Scientist: The target is a bacterial serine-tRNA synthetase type1 N-terminal domain-containing protein: MGLLQRLKDDLRTGIATLRLGTVHAAGRALEETELLRMRLEARKLDQQLSDLYKDIGERAVDMKERGETAEHILHDPEVGRLVREVQALKESRKKLEAEMDEIRNEQ

The starting minibinder is: SRAEEAVRRYFARRKRELRDLLEDLYDAERRRGGGGMSYDELEDMLDAVDSFVDSQLRIVLEAVRRASS

Computed backbone of the complex, before any changes:
Amino acid sequence: MGLLQRLKDDLRTGIATLRLGTVHAAGRALEETELLRMRLEARKLDQQLSDLYKDIGERAVDMKERGETAEHILHDPEVGRLVREVQALKESRKKLEAEMDEIRNEQ
Amino acid sequence: SRAEEAVRRYFARRKRELRDLLEDLYDAERRRGGGGMSYDELEDMLDAVDSFVDSQLRIVLEAVRRASS
């Protein structure tokens, strides 16, 4: 059990009666702090995705200028590697968005 | 108190994490050849993170103090 969960439990269940607004405000403060962290992490993932898209585009343009066919470009091992990295980061981004939605639904 | 000390440690860690993420974002924009966030904008955002976290800390500490009294 982490510190955040123990604090929430103490405020809800076994502690002297508090005004509902104060308990609610404390819970919201903890959640908003975590949501901000997750937003910045998502921005970092978006920057990494942007860099990978740029790398794919640069390589495709370079190959095209050398006379490579579209089929050769799409089957290029380095393009394939970069695409797999994009897919992995997109999955991580999706999971992070799901976590943020879960917190927002808890209020 | 022990609970207050734990809350302070929690938010101090969160503040460090948020500041590190902002610095990472800034460094990444510089590597991409400029544009995006300036150093002055980074400083403004770091100040905003500090103020935000300190504000949230005060809210939670108030709740803990009332629960302890």
């Amino acid at each position: 059990m982490g510190l955040l969960q123990r604090l929430k439990d103490d405020l809800r269940t076994g502690i002297a009666t508090l005004r509902l607004g104060t308990v609610h405000a404390a819970g919201r403060a903890l959640e908003e702090t975590e949501l901000l962290r997750m937003r910045l992490e998502a921005r970092k993932l978006d920057q990494q995705l942007s860099d990978l898209y740029k790398d794919i585009g640069e390589r495709a343009v370079d190959m095209k200028e050398r006379g490579e066919t579209a089929e050769h470009i799409l089957h290029d091992p380095e393009v394939g590697r970069l695409v797999r990295e994009v897919q992995a980061l997109k999955e991580s981004r999706k999971k992070l968005e799901a976590e943020m939605d879960e917190i927002r639904n808890e209020q | 108190s022990r609970a207050e000390e734990a809350v302070r440690r929690y938010f101090a860690r969160r503040k460090r994490e948020l500041r590190d993420l902002l610095e990472d974002l800034y460094d990444a924009e510089r590597r991409r050849g400029g544009g995006g966030m300036s150093y002055d904008e980074l400083e403004d955002m770091l100040d905003a993170v500090d103020s935000f976290v300190d504000s949230q800390l005060r809210i939670v500490l108030e709740a803990v103090r009332r629960a302890s009294s």

Colleague: Every structure and outcome here is computed, not measured.

Scientist: Are A to M at position 3, A to M at 28 and M to E at 45 neutral as far as binding goes?

Colleague: No, together they're predicted to be beneficial, and this candidate becomes the incumbent. The old residues make little or no contact. Now M3 rests against target D10, M28 lies along target K44, Q47 and Q48, and E45 forms a salt bridge with target R43. These additions apparently outweigh lost hydrogen bonds to target Q47 and S50.

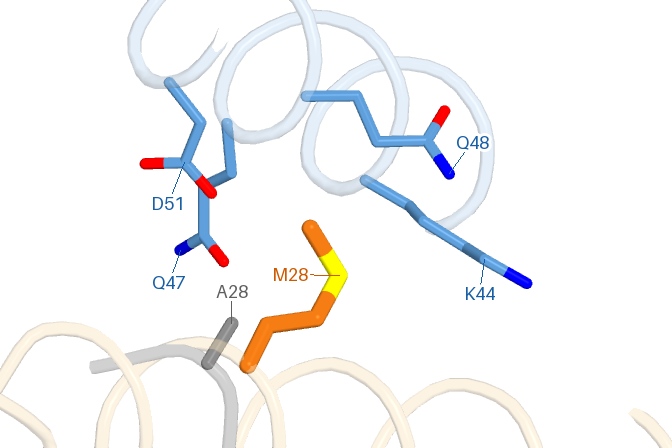
A to M at position 28, with the old side chain gray, the new one orange, and target K44, Q47, Q48 and D51 blue. Throughout, dashed lines are the polar contacts of just the one model drawn; some don't hold up in repeat predictions, and the text doesn't count them.

Scientist: How would F to A at position 52 change the interaction?

Colleague: It's predicted to weaken it, so F52 stays. The ring covers target E32, T33 and L36, whereas alanine only grazes L36, probably leaving that patch underpacked.

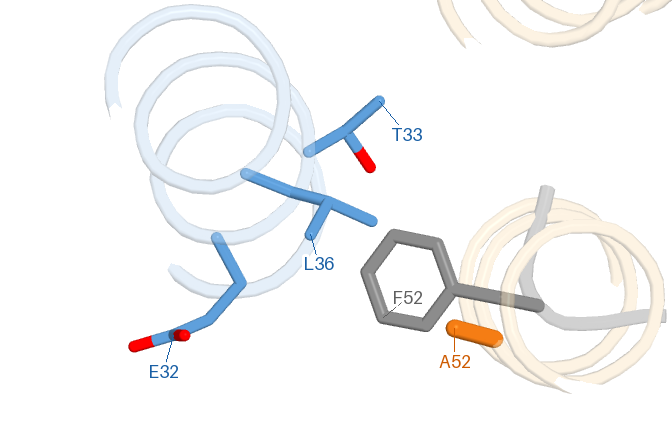
F to A at position 52, beside target E32, T33 and L36.

Scientist: Suppose the incumbent acquires L to D at position 21, R to H at 32 and S to T at 38. Which way does binding move?

Colleague: Downward, by prediction, so none is kept. D21 pairs with target K44 but puts a charge beside the hydrophobic target L40. H32 trades a salt bridge with target D51 for a hydrogen bond. Either could be costly; loop position 38 has no steady contact before or after.

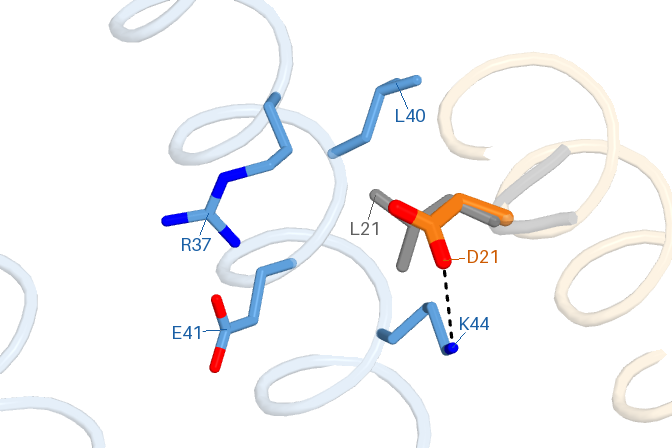
L to D at position 21, beside target R37, L40, E41 and K44.

Scientist: Any binding penalty from Y to W at position 10, L to I at 25 and Q to N at 56?

Colleague: None; it's a predicted bonus, and all three carry forward. The larger W10 ring keeps target L3 and L30, gives up L7, and reaches L4 and T33. N56 adds a hydrogen bond to target T33, while I25 retains leucine's contacts with target R43 and K44. The credit can't be divided.

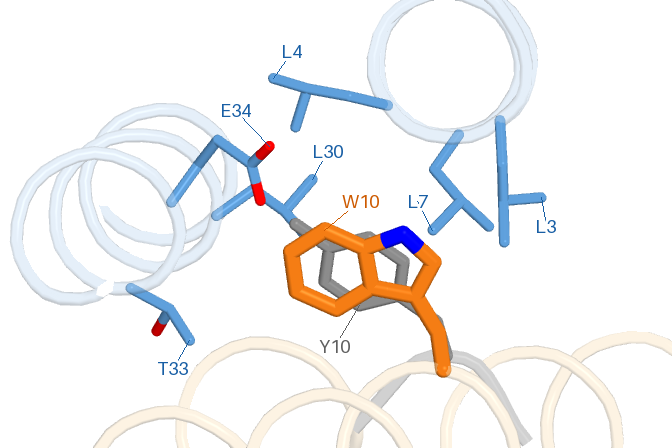
Y to W at position 10, beside target L3, L4, L7, L30, T33 and E34.

Scientist: With L to K at position 21, I to E at 25 and I to L at 59, would the complex be more or less stable?

Colleague: Far less stable, as modelled, so the incumbent stands. No reliable pose emerges, leaving the new contacts unknown. Charging the residues that lie against target L40, E41, R43 and K44 may spoil their packing, though I59's fit on target A25 and A29 could also matter.

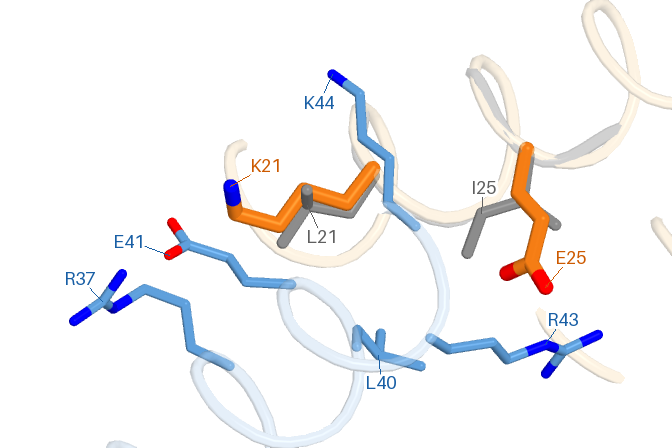
L to K at position 21 and I to E at 25, laid onto the earlier pose beside target R37, L40, E41, R43 and K44.

Scientist: Is binding preserved with L to R at position 21?

Colleague: No, predicted binding is greatly reduced, and leucine stays. Arginine gains a salt bridge with target E41, but leaves target L40 and sits near the positive target K44. The ion pair seems poor compensation for lost hydrophobic packing and added repulsion.

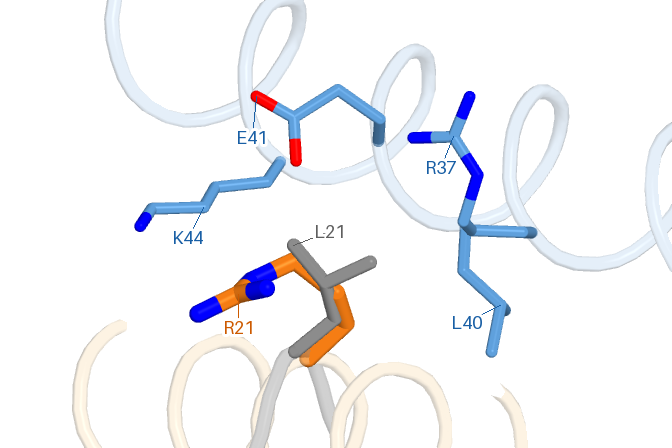
L to R at position 21, beside target R37, L40, E41 and K44.

Scientist: Is V to I at position 64 a neutral change?

Colleague: Yes, it's predicted to be about neutral, and isn't kept. Valine only brushes target L11, and isoleucine makes no lasting contact, so little seems at stake.

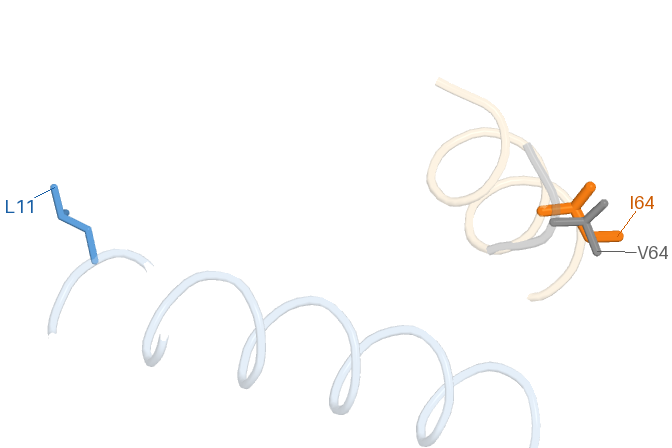
V to I at position 64, with target L11.

Scientist: How would I to K at position 25, F to P at 52 and R to L at 66 affect the interaction?

Colleague: They're expected to weaken it greatly, so they're dropped. K25 replaces packing with a like charge near target R43, P52 loses the ring's contacts, and L66 gives up the hydrogen bond to target T22. Proline may also distort the binder's second helix, and the pose shifts.

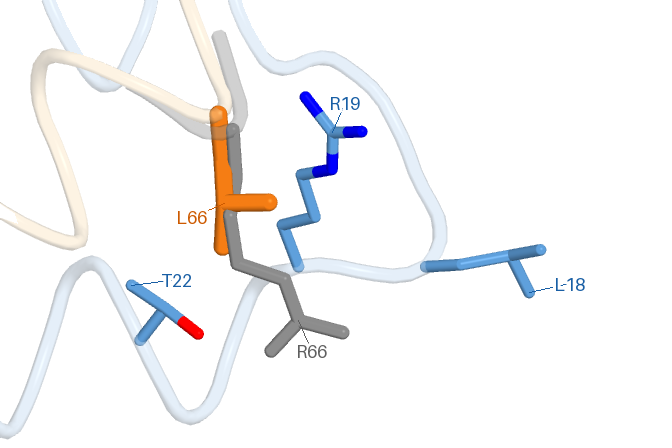
R to L at position 66, beside target L18, R19 and T22.

Scientist: If the incumbent takes E to S at position 17, where does binding go?

Colleague: Probably nowhere; the prediction stays flat, and E17 remains. Glutamate leans on target R37 while serine hardly reaches it, suggesting that contact contributes little.

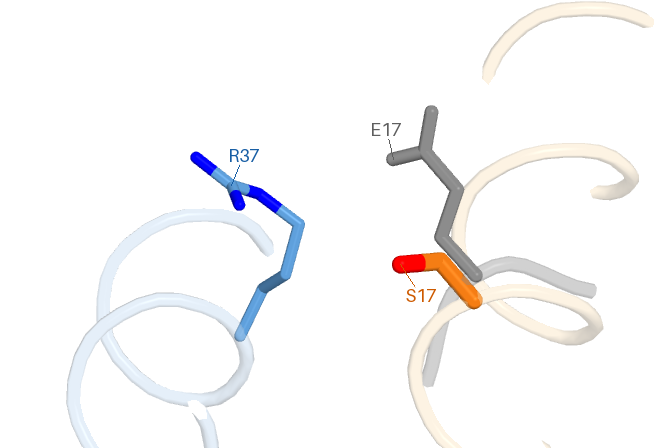
E to S at position 17, with target R37.

Scientist: Any penalty from R to K at position 14, R to H at 32 and N to V at 56?

Colleague: Yes, a predicted penalty, so the incumbent holds. K14 keeps arginine's contacts, including the salt bridge with target E34. But H32 loses the salt bridges to target D51 and D55, despite hydrogen-bonding to D51, and V56 loses the hydrogen bond to target T33. Those losses, and reduced packing elsewhere, are plausible causes.

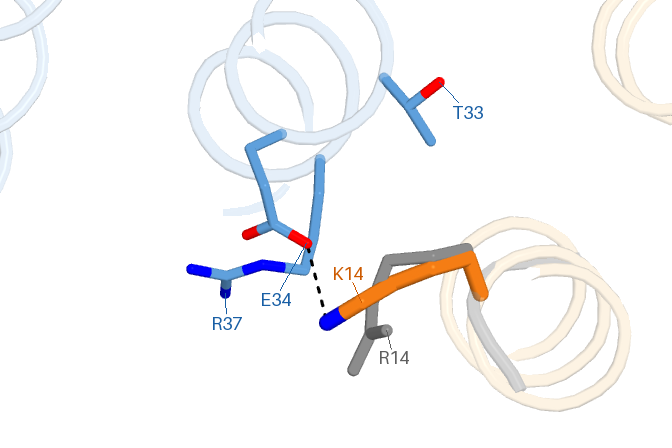
R to K at position 14, with the old binder laid onto the new pose beside target T33, E34 and R37.

Scientist: If E to Q at position 45 went in, would the complex be more or less stable?

Colleague: About equally stable, by prediction, so E45 stays. Glutamine loses the salt bridge with target R43, which therefore looks dispensable, as ion pairs competing with water often are.

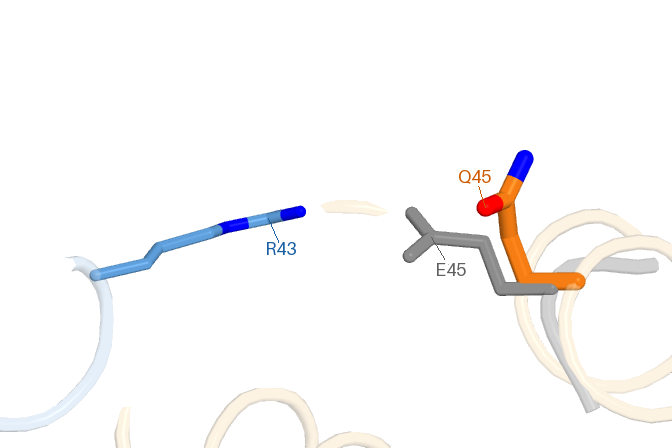
E to Q at position 45, with target R43.

Scientist: Is binding preserved with L to W at position 18, R to Y at 32 and R to W at 66?

Colleague: No, it's predicted to fall sharply, and the candidate is dropped. There's no trustworthy pose to read. Tryptophan may be too bulky for leucine's place against target L36, R37 and L40, and the departing arginines supply polar bonds to target D51, D55 and T22.

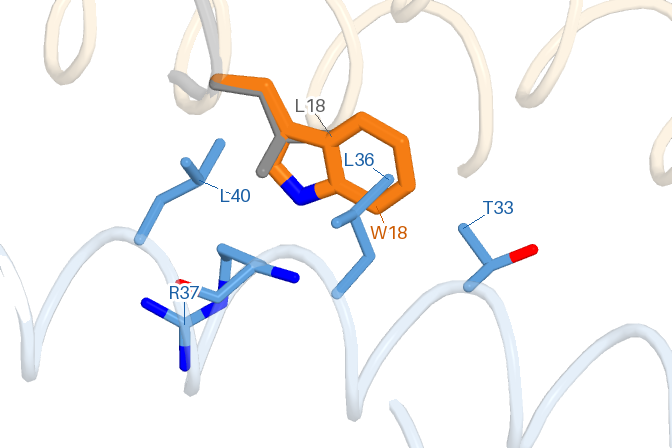
L to W at position 18, with target T33, L36, R37 and L40.

Scientist: Is L to M at position 21 neutral for binding?

Colleague: No, it's predicted to be detrimental, so L21 remains. Methionine keeps target L40 and E41 and adds R37 and K44. However, binder R14 loses its salt bridge with target E34, and binder D24 its packing against target K44. The longer side chain may unsettle the surrounding fit.

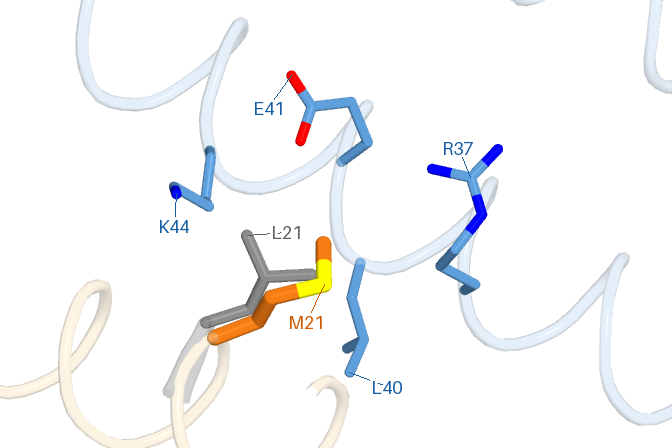
L to M at position 21, beside target R37, L40, E41 and K44.

Scientist: What would E to P at position 17, N to V at 56 and R to Y at 66 do to the interaction?

Colleague: Weaken it greatly, as computed, so none is kept. P17 leaves target R37, V56 loses the hydrogen bond to target T33, and position 66 moves from target T22 to T17 and L18. Binder W10, F11 and R14 also lose contacts, consistent with proline disturbing the first helix.

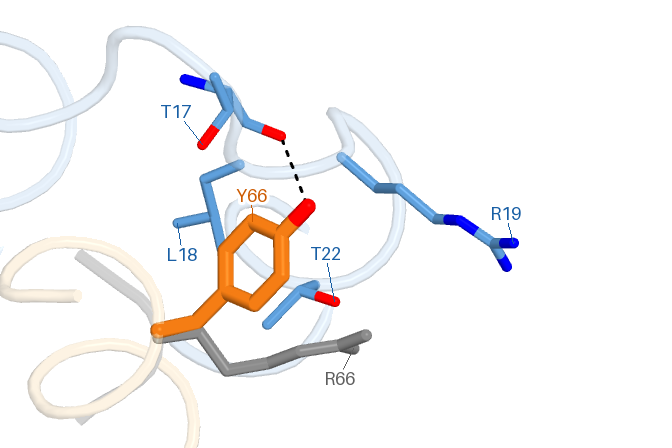
R to Y at position 66, beside target T17, L18, R19 and T22.

Scientist: Suppose the incumbent acquires L to M at position 18. Which way does binding move?

Colleague: Upward, by prediction, making this the incumbent. Methionine keeps target L36, R37 and L40 and also reaches T33, probably because its flexible, unbranched chain follows that surface. The gain comes even though binder F52 and N56 lose their contacts with target T33.

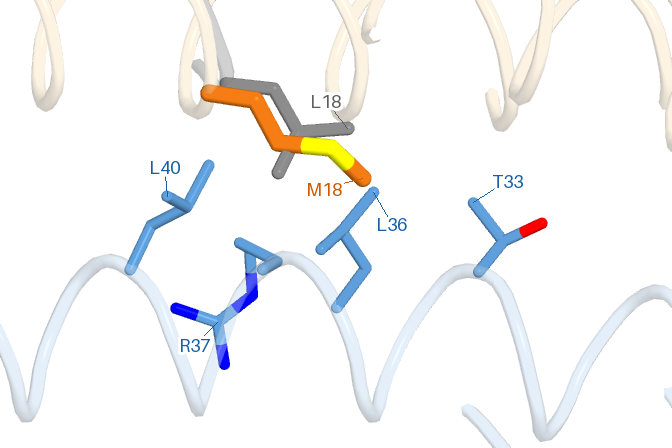
L to M at position 18, beside target T33, L36, R37 and L40.

Scientist: Any penalty from E to Y at position 17, F to T at 52 and A to F at 63?

Colleague: None predicted, and no bonus either, so the incumbent stays. Y17 exchanges a salt bridge with target R37 for a hydrogen bond to target E41. T52 still touches target E32 and L36. Where alanine only skims the surface, F63 meets target L11, L18, T22, V23 and A26. Gains and losses may cancel, but the contacts don't settle that.

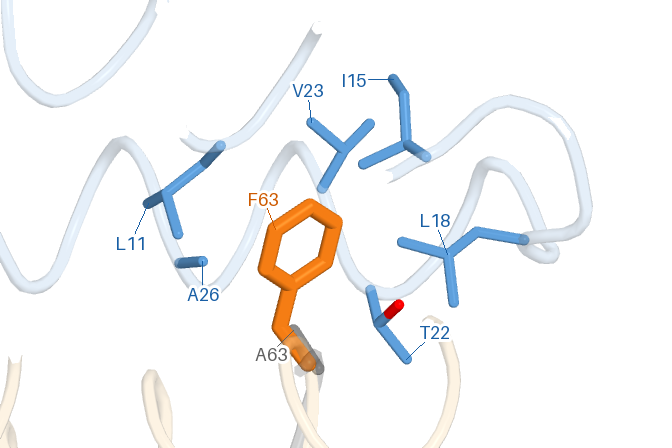
A to F at position 63, beside target L11, I15, L18, T22, V23 and A26.

Scientist: Which design is best overall?

Colleague: The one carrying M3, W10, M18, I25, M28, E45 and N56, with a confidently modelled interface and far better predicted binding than the start: SRMEEAVRRWFARRKREMRDLLEDIYDMERRRGGGGMSYDELEDELDAVDSFVDSNLRIVLEAVRRASS

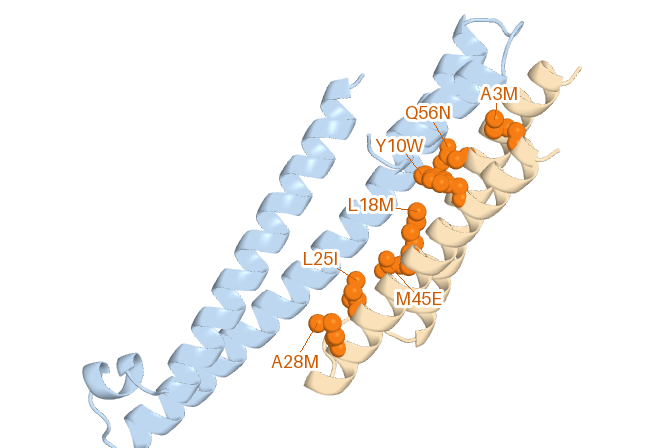
The final complex, with the target pale blue, the binder pale orange, and side chains that differ from the start as orange spheres.

Scientist: What does this target want from a binder?

Colleague: The predictions favor a hydrophobic stripe along the binder's first helix. The clearest preferences are flexible methionine at 18 and leucine at 21, both against target L40. Aromatics at 10 and 11 cover target L30 and T33, and I25 and M28 extend the stripe, although W10, I25 and M28 improve the design only within groups. On the second helix, position 52 seems to need enough side chain to reach target E32 and L36, while I59 and V60 cover target A25, A26, A29 and L30.

Arginine at 32, facing target D51 and D55, looks worth keeping, though it's never changed alone. Positions 17, 45 and 64 tolerate mild changes. The predictions argue against charge or methionine at 21 and alanine at 52 and, less certainly, against charge at 25, tryptophan at 18 and proline in either helix.